Target, a DUF985 domain-containing protein: MDRKPGSISTAIYYLLEGSAGQSLWHKLDAAEVWHYYAGAPLVLSLSKNDGSCTRDHVMGNDLFGGQRPQVVVAAEEWQSARSLGDWTLVGTTVAPGFDPAGQVLKPEGWKPKSCKRPH

Starting minibinder: SGHNLAYDPNYEVAFQFAFRDGDEVIALDVFRQRKTGRMVVQDGGKELTPKKMKALRKFLEKYLKIFLKLRDIVPQFMIDIIEAILRQHFR

Backbone model:
């Protein structure tokens, strides 16, 4: 993979409707921070794609109810999101700045390796 | 080449949308041209089909209406971005 020098960091906004379902799974070659801004809570699902179980984080502003307004995704960790209501507005920041050459995006229907120890 | 703006240094990704139109889930990227501020929308690095342009218009008009009613909660930049896309591509 040929990652060229770019910006120090990048940030985007992401508006996701619940009716859109689970977003496509992807990973980046850089760390990414998700920030909740508004709307319904969002589930951010993280996977190492190595047979360990998917870890879910409920993103939102109910701090005392266990929701997290900020979640760090490690480089090379797979991620997917689903809004739990009509819509969710989040932001994501990537450092070093986002470079599409460092992204792996999977098609609809793809899922990380199943959890090896269901029992 | 210069078709996919994610690889074009004159543009930066600024916004993403994911929504449903009928039976289809649509996920779009919005790029801002660095020198002018012009917003350009792509579907996985490609121009939107006329059908997806219509779906995007309906989506943006829906959320403009919603966010205008929630002005005290939703930051003004969201309204500004939606209005810019509507103005630049649908007027």
């Amino acid at each position: 993979m040929d990652r060229k020098p770019g910006s120090i960091s990048t940030a985007i906004y992401y508006l996701l409707e619940g009716s859109a379902g689970q977003s496509l799974w992807h990973k980046l070659d850089a760390a990414e921070v998700w920030h909740y801004y508004a709307g319904a809570p969002l589930v951010l699902s993280l996977s190492k794609n190595d047979g360990s179980c998917t870890r879910d984080h409920v993103m939102g502003n109910d701090l005392f109810g266990g929701q997290r307004p900020q979640v760090v995704v490690a480089a090379e960790e797979w991620q997917s999101a689903r809004s739990l209501g009509d819509w969710t507005l989040v932001g994501t920041t990537v450092a070093p700045g986002f470079d599409p050459a460092g992204q792996v995006l999977k098609p609809e229907g793809w899922k990380p390796k199943s959890c090896k120890r269901p029992h | 080449s210069g078709h996919n703006l994610a690889y074009d240094p004159n543009y930066e990704v600024a916004f993403q949308f994911a929504f449903r139109d009928g039976d289809e889930v649509i996920a779009l990227d919005v790029f801002r041209q660095r020198k002018t501020g012009r917003m350009v929308v792509q579907d996985g690095g490609k121009e939107l089909t006329p059908k997806k342009m219509k779906a995007l218009r309906k989506f943006l008009e829906k959320y403009l209406k919603i966010f205008l009613k929630l002005r005290d909660i939703v930051p003004q930049f969201m309204i500004d971005i939606i209005e810019a896309i509507l103005r630049q591509h649908f007027r």

All structures and binding changes here are computed predictions, not laboratory measurements.

Q: Would F17D be expected to make the binder better?

A: Probably not; it looks far worse. F17, on the binder's first strand, rests against target L15, and with aspartate the binder cannot be placed reliably. A short, charged side chain is likely a poor partner for leucine.

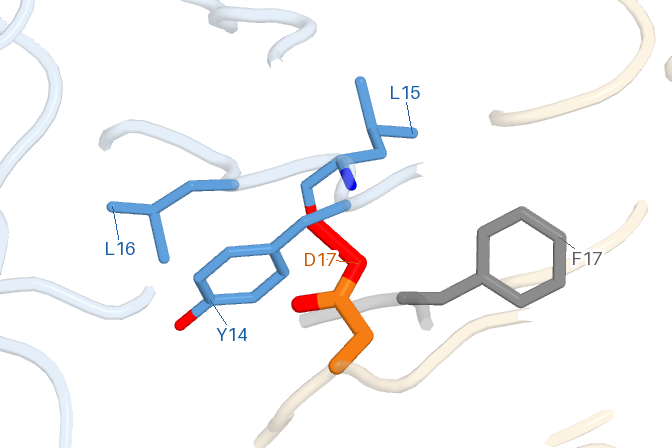
F17D beside target Y14, L15 and L16, with the old side chain gray, the new one orange and target residues blue. Here and below, any dashes link polar atoms that lie close in one sampled model; some don't hold up in repeat predictions, and the text doesn't count them.

Q: Is the R20A variant predicted to bind more strongly or weakly than the working design, still the starting sequence?

A: Much more weakly. Binder R20, also on the first strand, lies against target S19 and hydrogen-bonds to its backbone. Alanine's side chain cannot supply that bond, which may be why no dependable complex emerges.

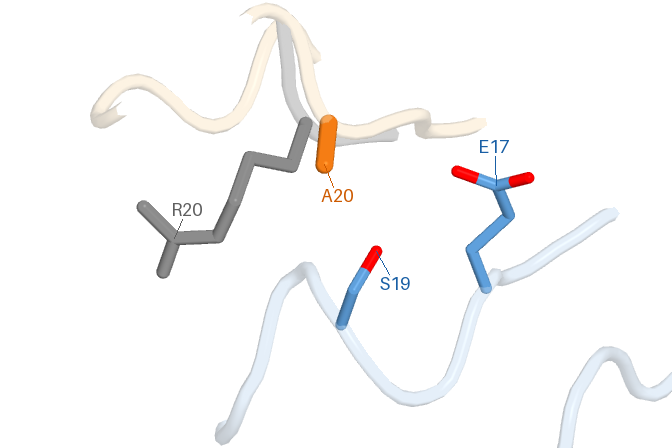
R20A overlaid on the earlier pose, with target E17 and S19.

Q: Could you tell me whether F77E tends to improve or spoil predicted binding?

A: It tends to improve it. F77, on the binder's second helix, leans on target Y13. Glutamate keeps that contact and adds a hydrogen bond, plausibly suiting the tyrosine's hydroxyl. Binder I81 also reaches Y13, while binder A18 loses touch with target Y14. The working design now carries F77E.

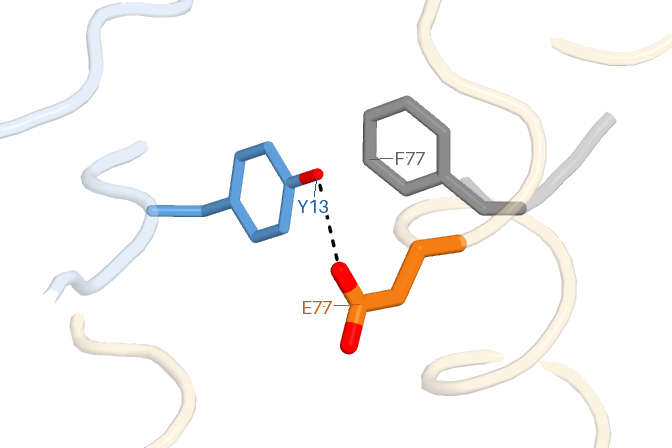
F77E with target Y13.

Q: Is modelled complex formation favored or disfavored by P75I?

A: Strongly disfavored. P75 sits in a binder loop against target Y13 and Y37, and the variant has no convincing placement. Isoleucine is also nonpolar, so proline's compact ring or its restraint on the loop may be what matters.

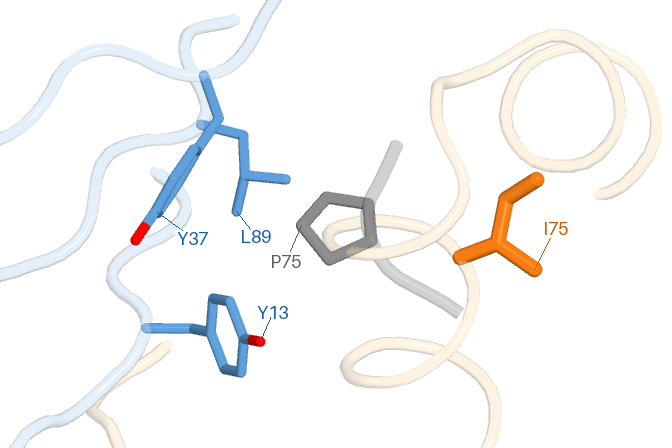
P75I overlaid on the earlier pose, with target Y13, Y37 and L89.

Q: Would E77Y be a step backward for this binder?

A: Yes, predicted binding worsens. Tyrosine still touches target Y13 but loses the hydrogen bond, and a new contact between binder F15 and target Y14 does not compensate. With both aromatic residues trailing glutamate, this helix position seems to reward the polar bond over ring packing.

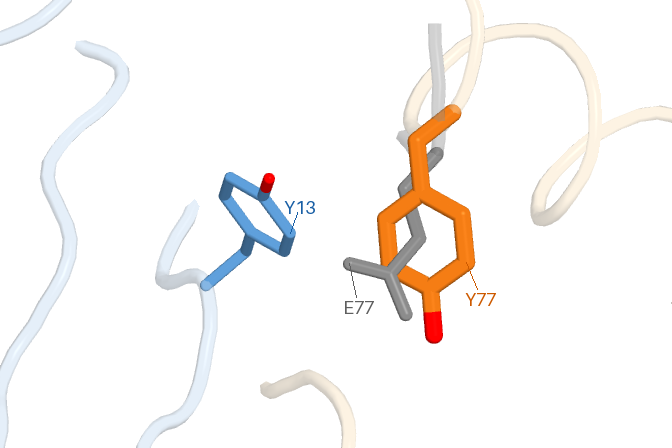
E77Y with target Y13.

Q: What is the predicted binding consequence of K62W?

A: Decline, and a steep one. K62, on the binder's first helix, forms a salt bridge with target E17. Tryptophan removes the positive charge and adds bulk, either of which could explain why the binder's placement becomes uncertain.

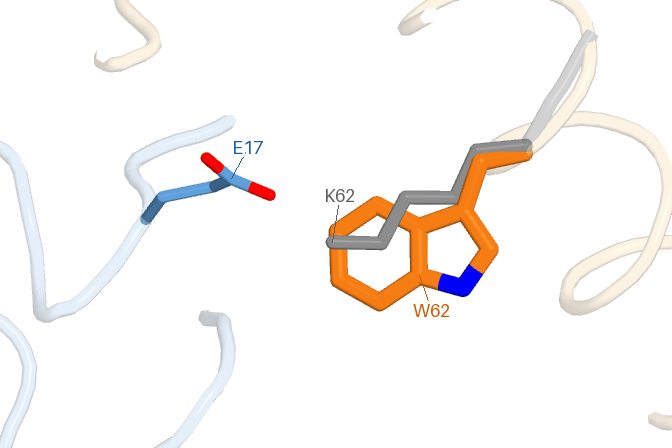
K62W overlaid on the earlier pose, with target E17.

Q: Would L70V be expected to make the binder better?

A: Probably not; it looks much worse. L70 extends from the binder's first helix to target W87, and the variant yields no trustworthy arrangement. Valine is shorter and less suited to helices, so it may fall short of the ring or unsettle the helix.

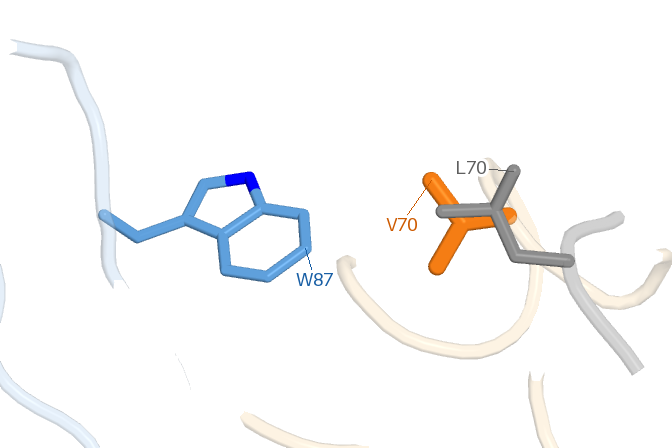
L70V with target W87.

Q: Is the F15K variant a stronger or weaker predicted binder than the working design?

A: Far weaker. F15, on the binder's first strand, nestles against target Y13 and L15. Lysine finds no lasting partner and the binder docks differently, suggesting that this largely nonpolar patch accommodates the charge poorly.

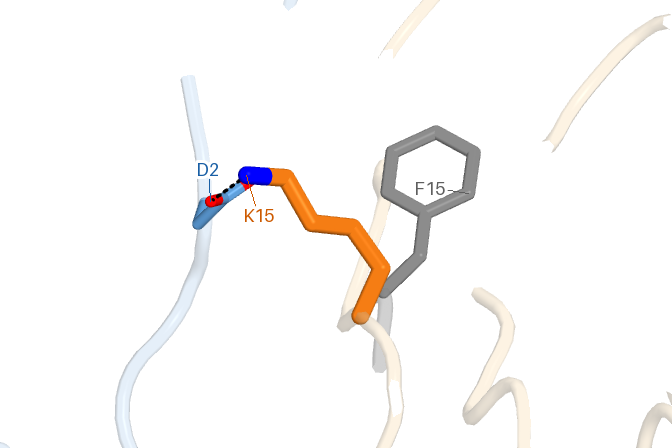
F15K with target D2, the earlier binder overlaid on the variant's pose.

Q: Could you tell me whether F17D tends to improve or spoil predicted binding with binder E77 present?

A: It tends to spoil it badly. As before, binder F17 meets target L15, while aspartate leaves the complex poorly defined. The gain on the second helix apparently cannot offset losing this hydrophobic strand residue.

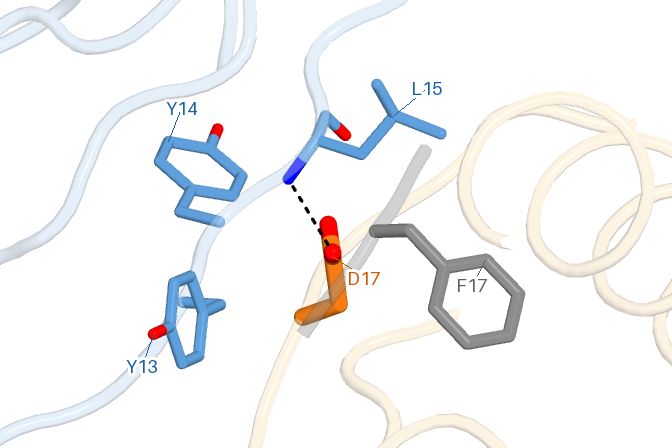
F17D with target Y13, Y14 and L15.

Q: Is modelled complex formation favored or disfavored by V74F?

A: Heavily disfavored. V74, in a binder loop, only grazes target A38 and L89. Phenylalanine presses against target Y13 and L89, but the binder shifts, and Y13 loses both its contact with binder P75 and its hydrogen bond with binder E77. The larger ring seems to displace more useful interactions.

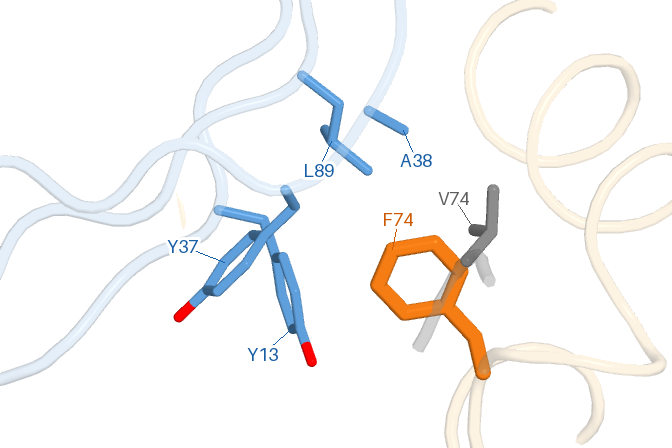
V74F with target Y13, Y37, A38 and L89.

Q: Would F19N be a step backward for this binder?

A: Yes, predicted binding worsens sharply. F19, on the binder's first strand, lies against target E17. Asparagine instead hydrogen-bonds to the backbone of target L15, with the binder positioned differently. The ring's broad surface may help hold the original alignment.

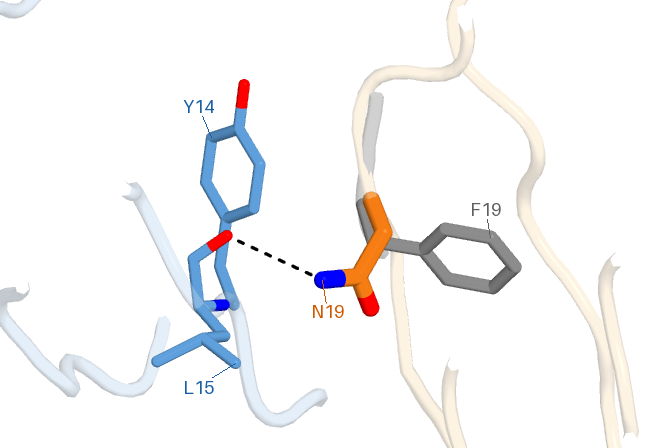
F19N with target Y14 and L15, the earlier binder overlaid on the variant's pose.

Q: What verdict describes the predicted effect of F59M on binding?

A: Decline, by a wide margin. F59, on the binder's first helix, covers target L15 and E17. Methionine merely brushes them, and the binder sits differently. Hydrophobicity alone seems insufficient, as a flexible chain offers less flat, rigid surface than a ring.

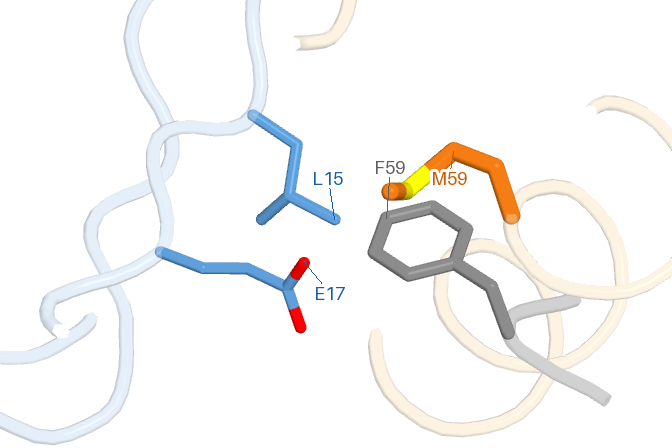
F59M with target L15 and E17.

Q: Would R20Q be expected to make the binder better?

A: Probably not; it looks far worse. Binder R20's hydrogen bond to the backbone of target S19 gives way to a glutamine contact with target S23 in a rearranged complex. Glutamine can donate hydrogen bonds yet fares badly, as alanine does, pointing to arginine's reach or charge.

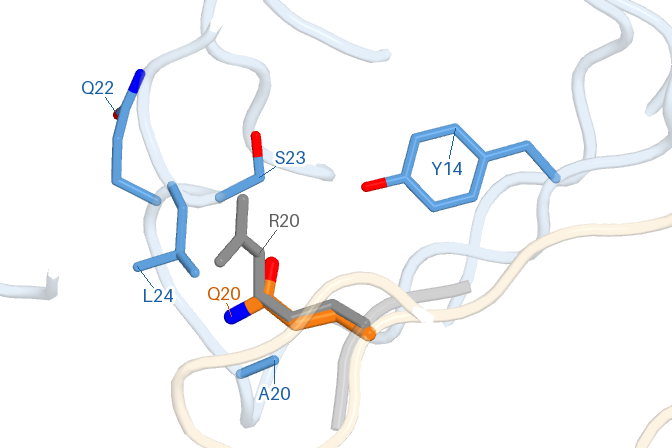
R20Q with target Y14, A20, Q22, S23 and L24, the earlier binder overlaid on the variant's pose.

Q: Is the F17Y variant a stronger or weaker predicted binder than the working design?

A: Weaker. Either ring on the binder's first strand touches target L15, so the contacts do not explain the loss. It is milder than with aspartate, consistent with a position that prefers a nonpolar side chain.

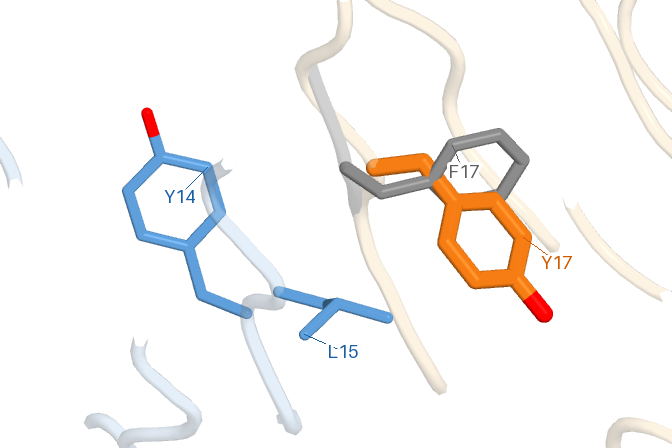
F17Y with target Y14 and L15.

Q: Could you tell me whether A27R tends to improve or spoil predicted binding?

A: It tends to improve it greatly. A27, on the binder's second strand, has no consistent contact with the target. Arginine hydrogen-bonds to the backbone of target Q22, lies along target L24 and forms a salt bridge with target E108. Its length and charged tip appear well matched to these loops. Binder F15 also gains contacts with target Y14 and L89, and binder A18 with target L16. This mutation joins F77E in the working design.

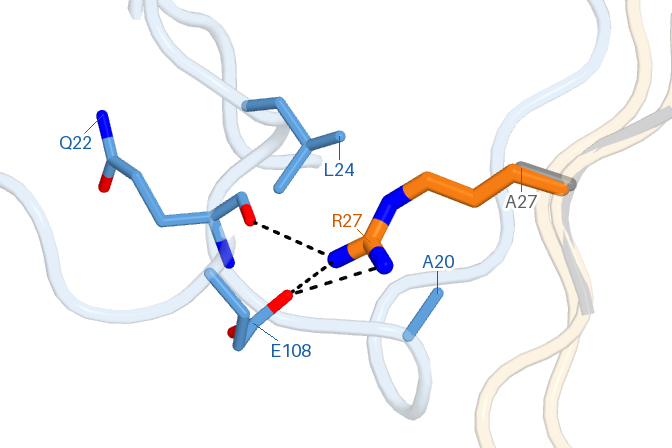
A27R with target A20, Q22, L24 and E108.

Q: Is modelled complex formation favored or disfavored by R27S?

A: Disfavored. Serine keeps none of arginine's interactions with target Q22, L24 and E108, and the added contacts of binder F15 and A18 disappear too. Like alanine, it is probably too short to span the gap from the second strand.

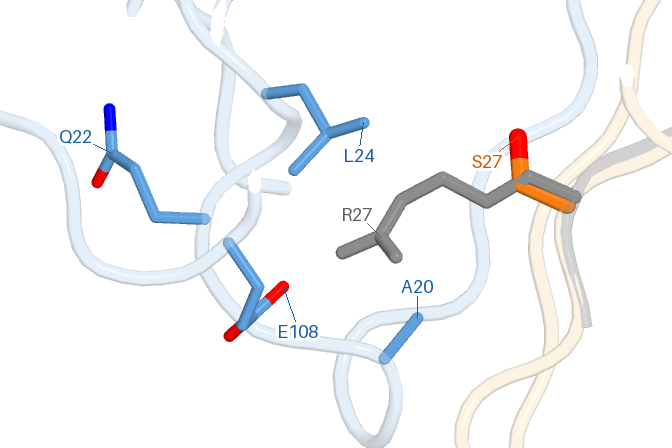
R27S with target A20, Q22, L24 and E108.

The best design overall carries F77E and A27R and is predicted to bind far better than the start: SGHNLAYDPNYEVAFQFAFRDGDEVIRLDVFRQRKTGRMVVQDGGKELTPKKMKALRKFLEKYLKIFLKLRDIVPQEMIDIIEAILRQHFR

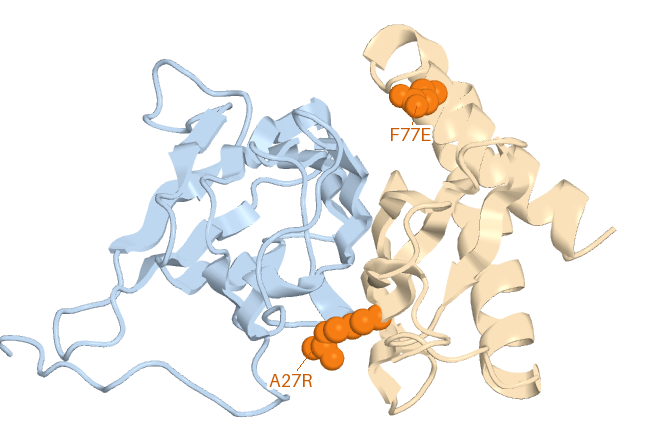
The whole final complex, with the target pale blue, the binder pale orange, and binder R27 and E77 as orange spheres.

The predictions favor a binder whose first strand pairs with the backbone of target Y13, L15 and E17 through binder A14, Q16 and A18. Around that pairing they favor phenylalanine at binder positions 15, 19 and 59, and also at 17, although its contact with target L15 is not evident in the final model. Binder L70 suits target W87, while compact V74 and P75 suit the loop facing target L89 and Y13.

Charged binder residues are favored where they have specific partners: R20 with the backbone of target S19, R27 with target Q22 and E108, K62 with target E17, and E77 with target Y13. The predictions argue against making the phenylalanines of the first strand polar, shortening either arginine, replacing F59 with methionine, putting valine at binder position 70 or isoleucine at 75, and placing aromatic rings at binder positions 62, 74 or 77.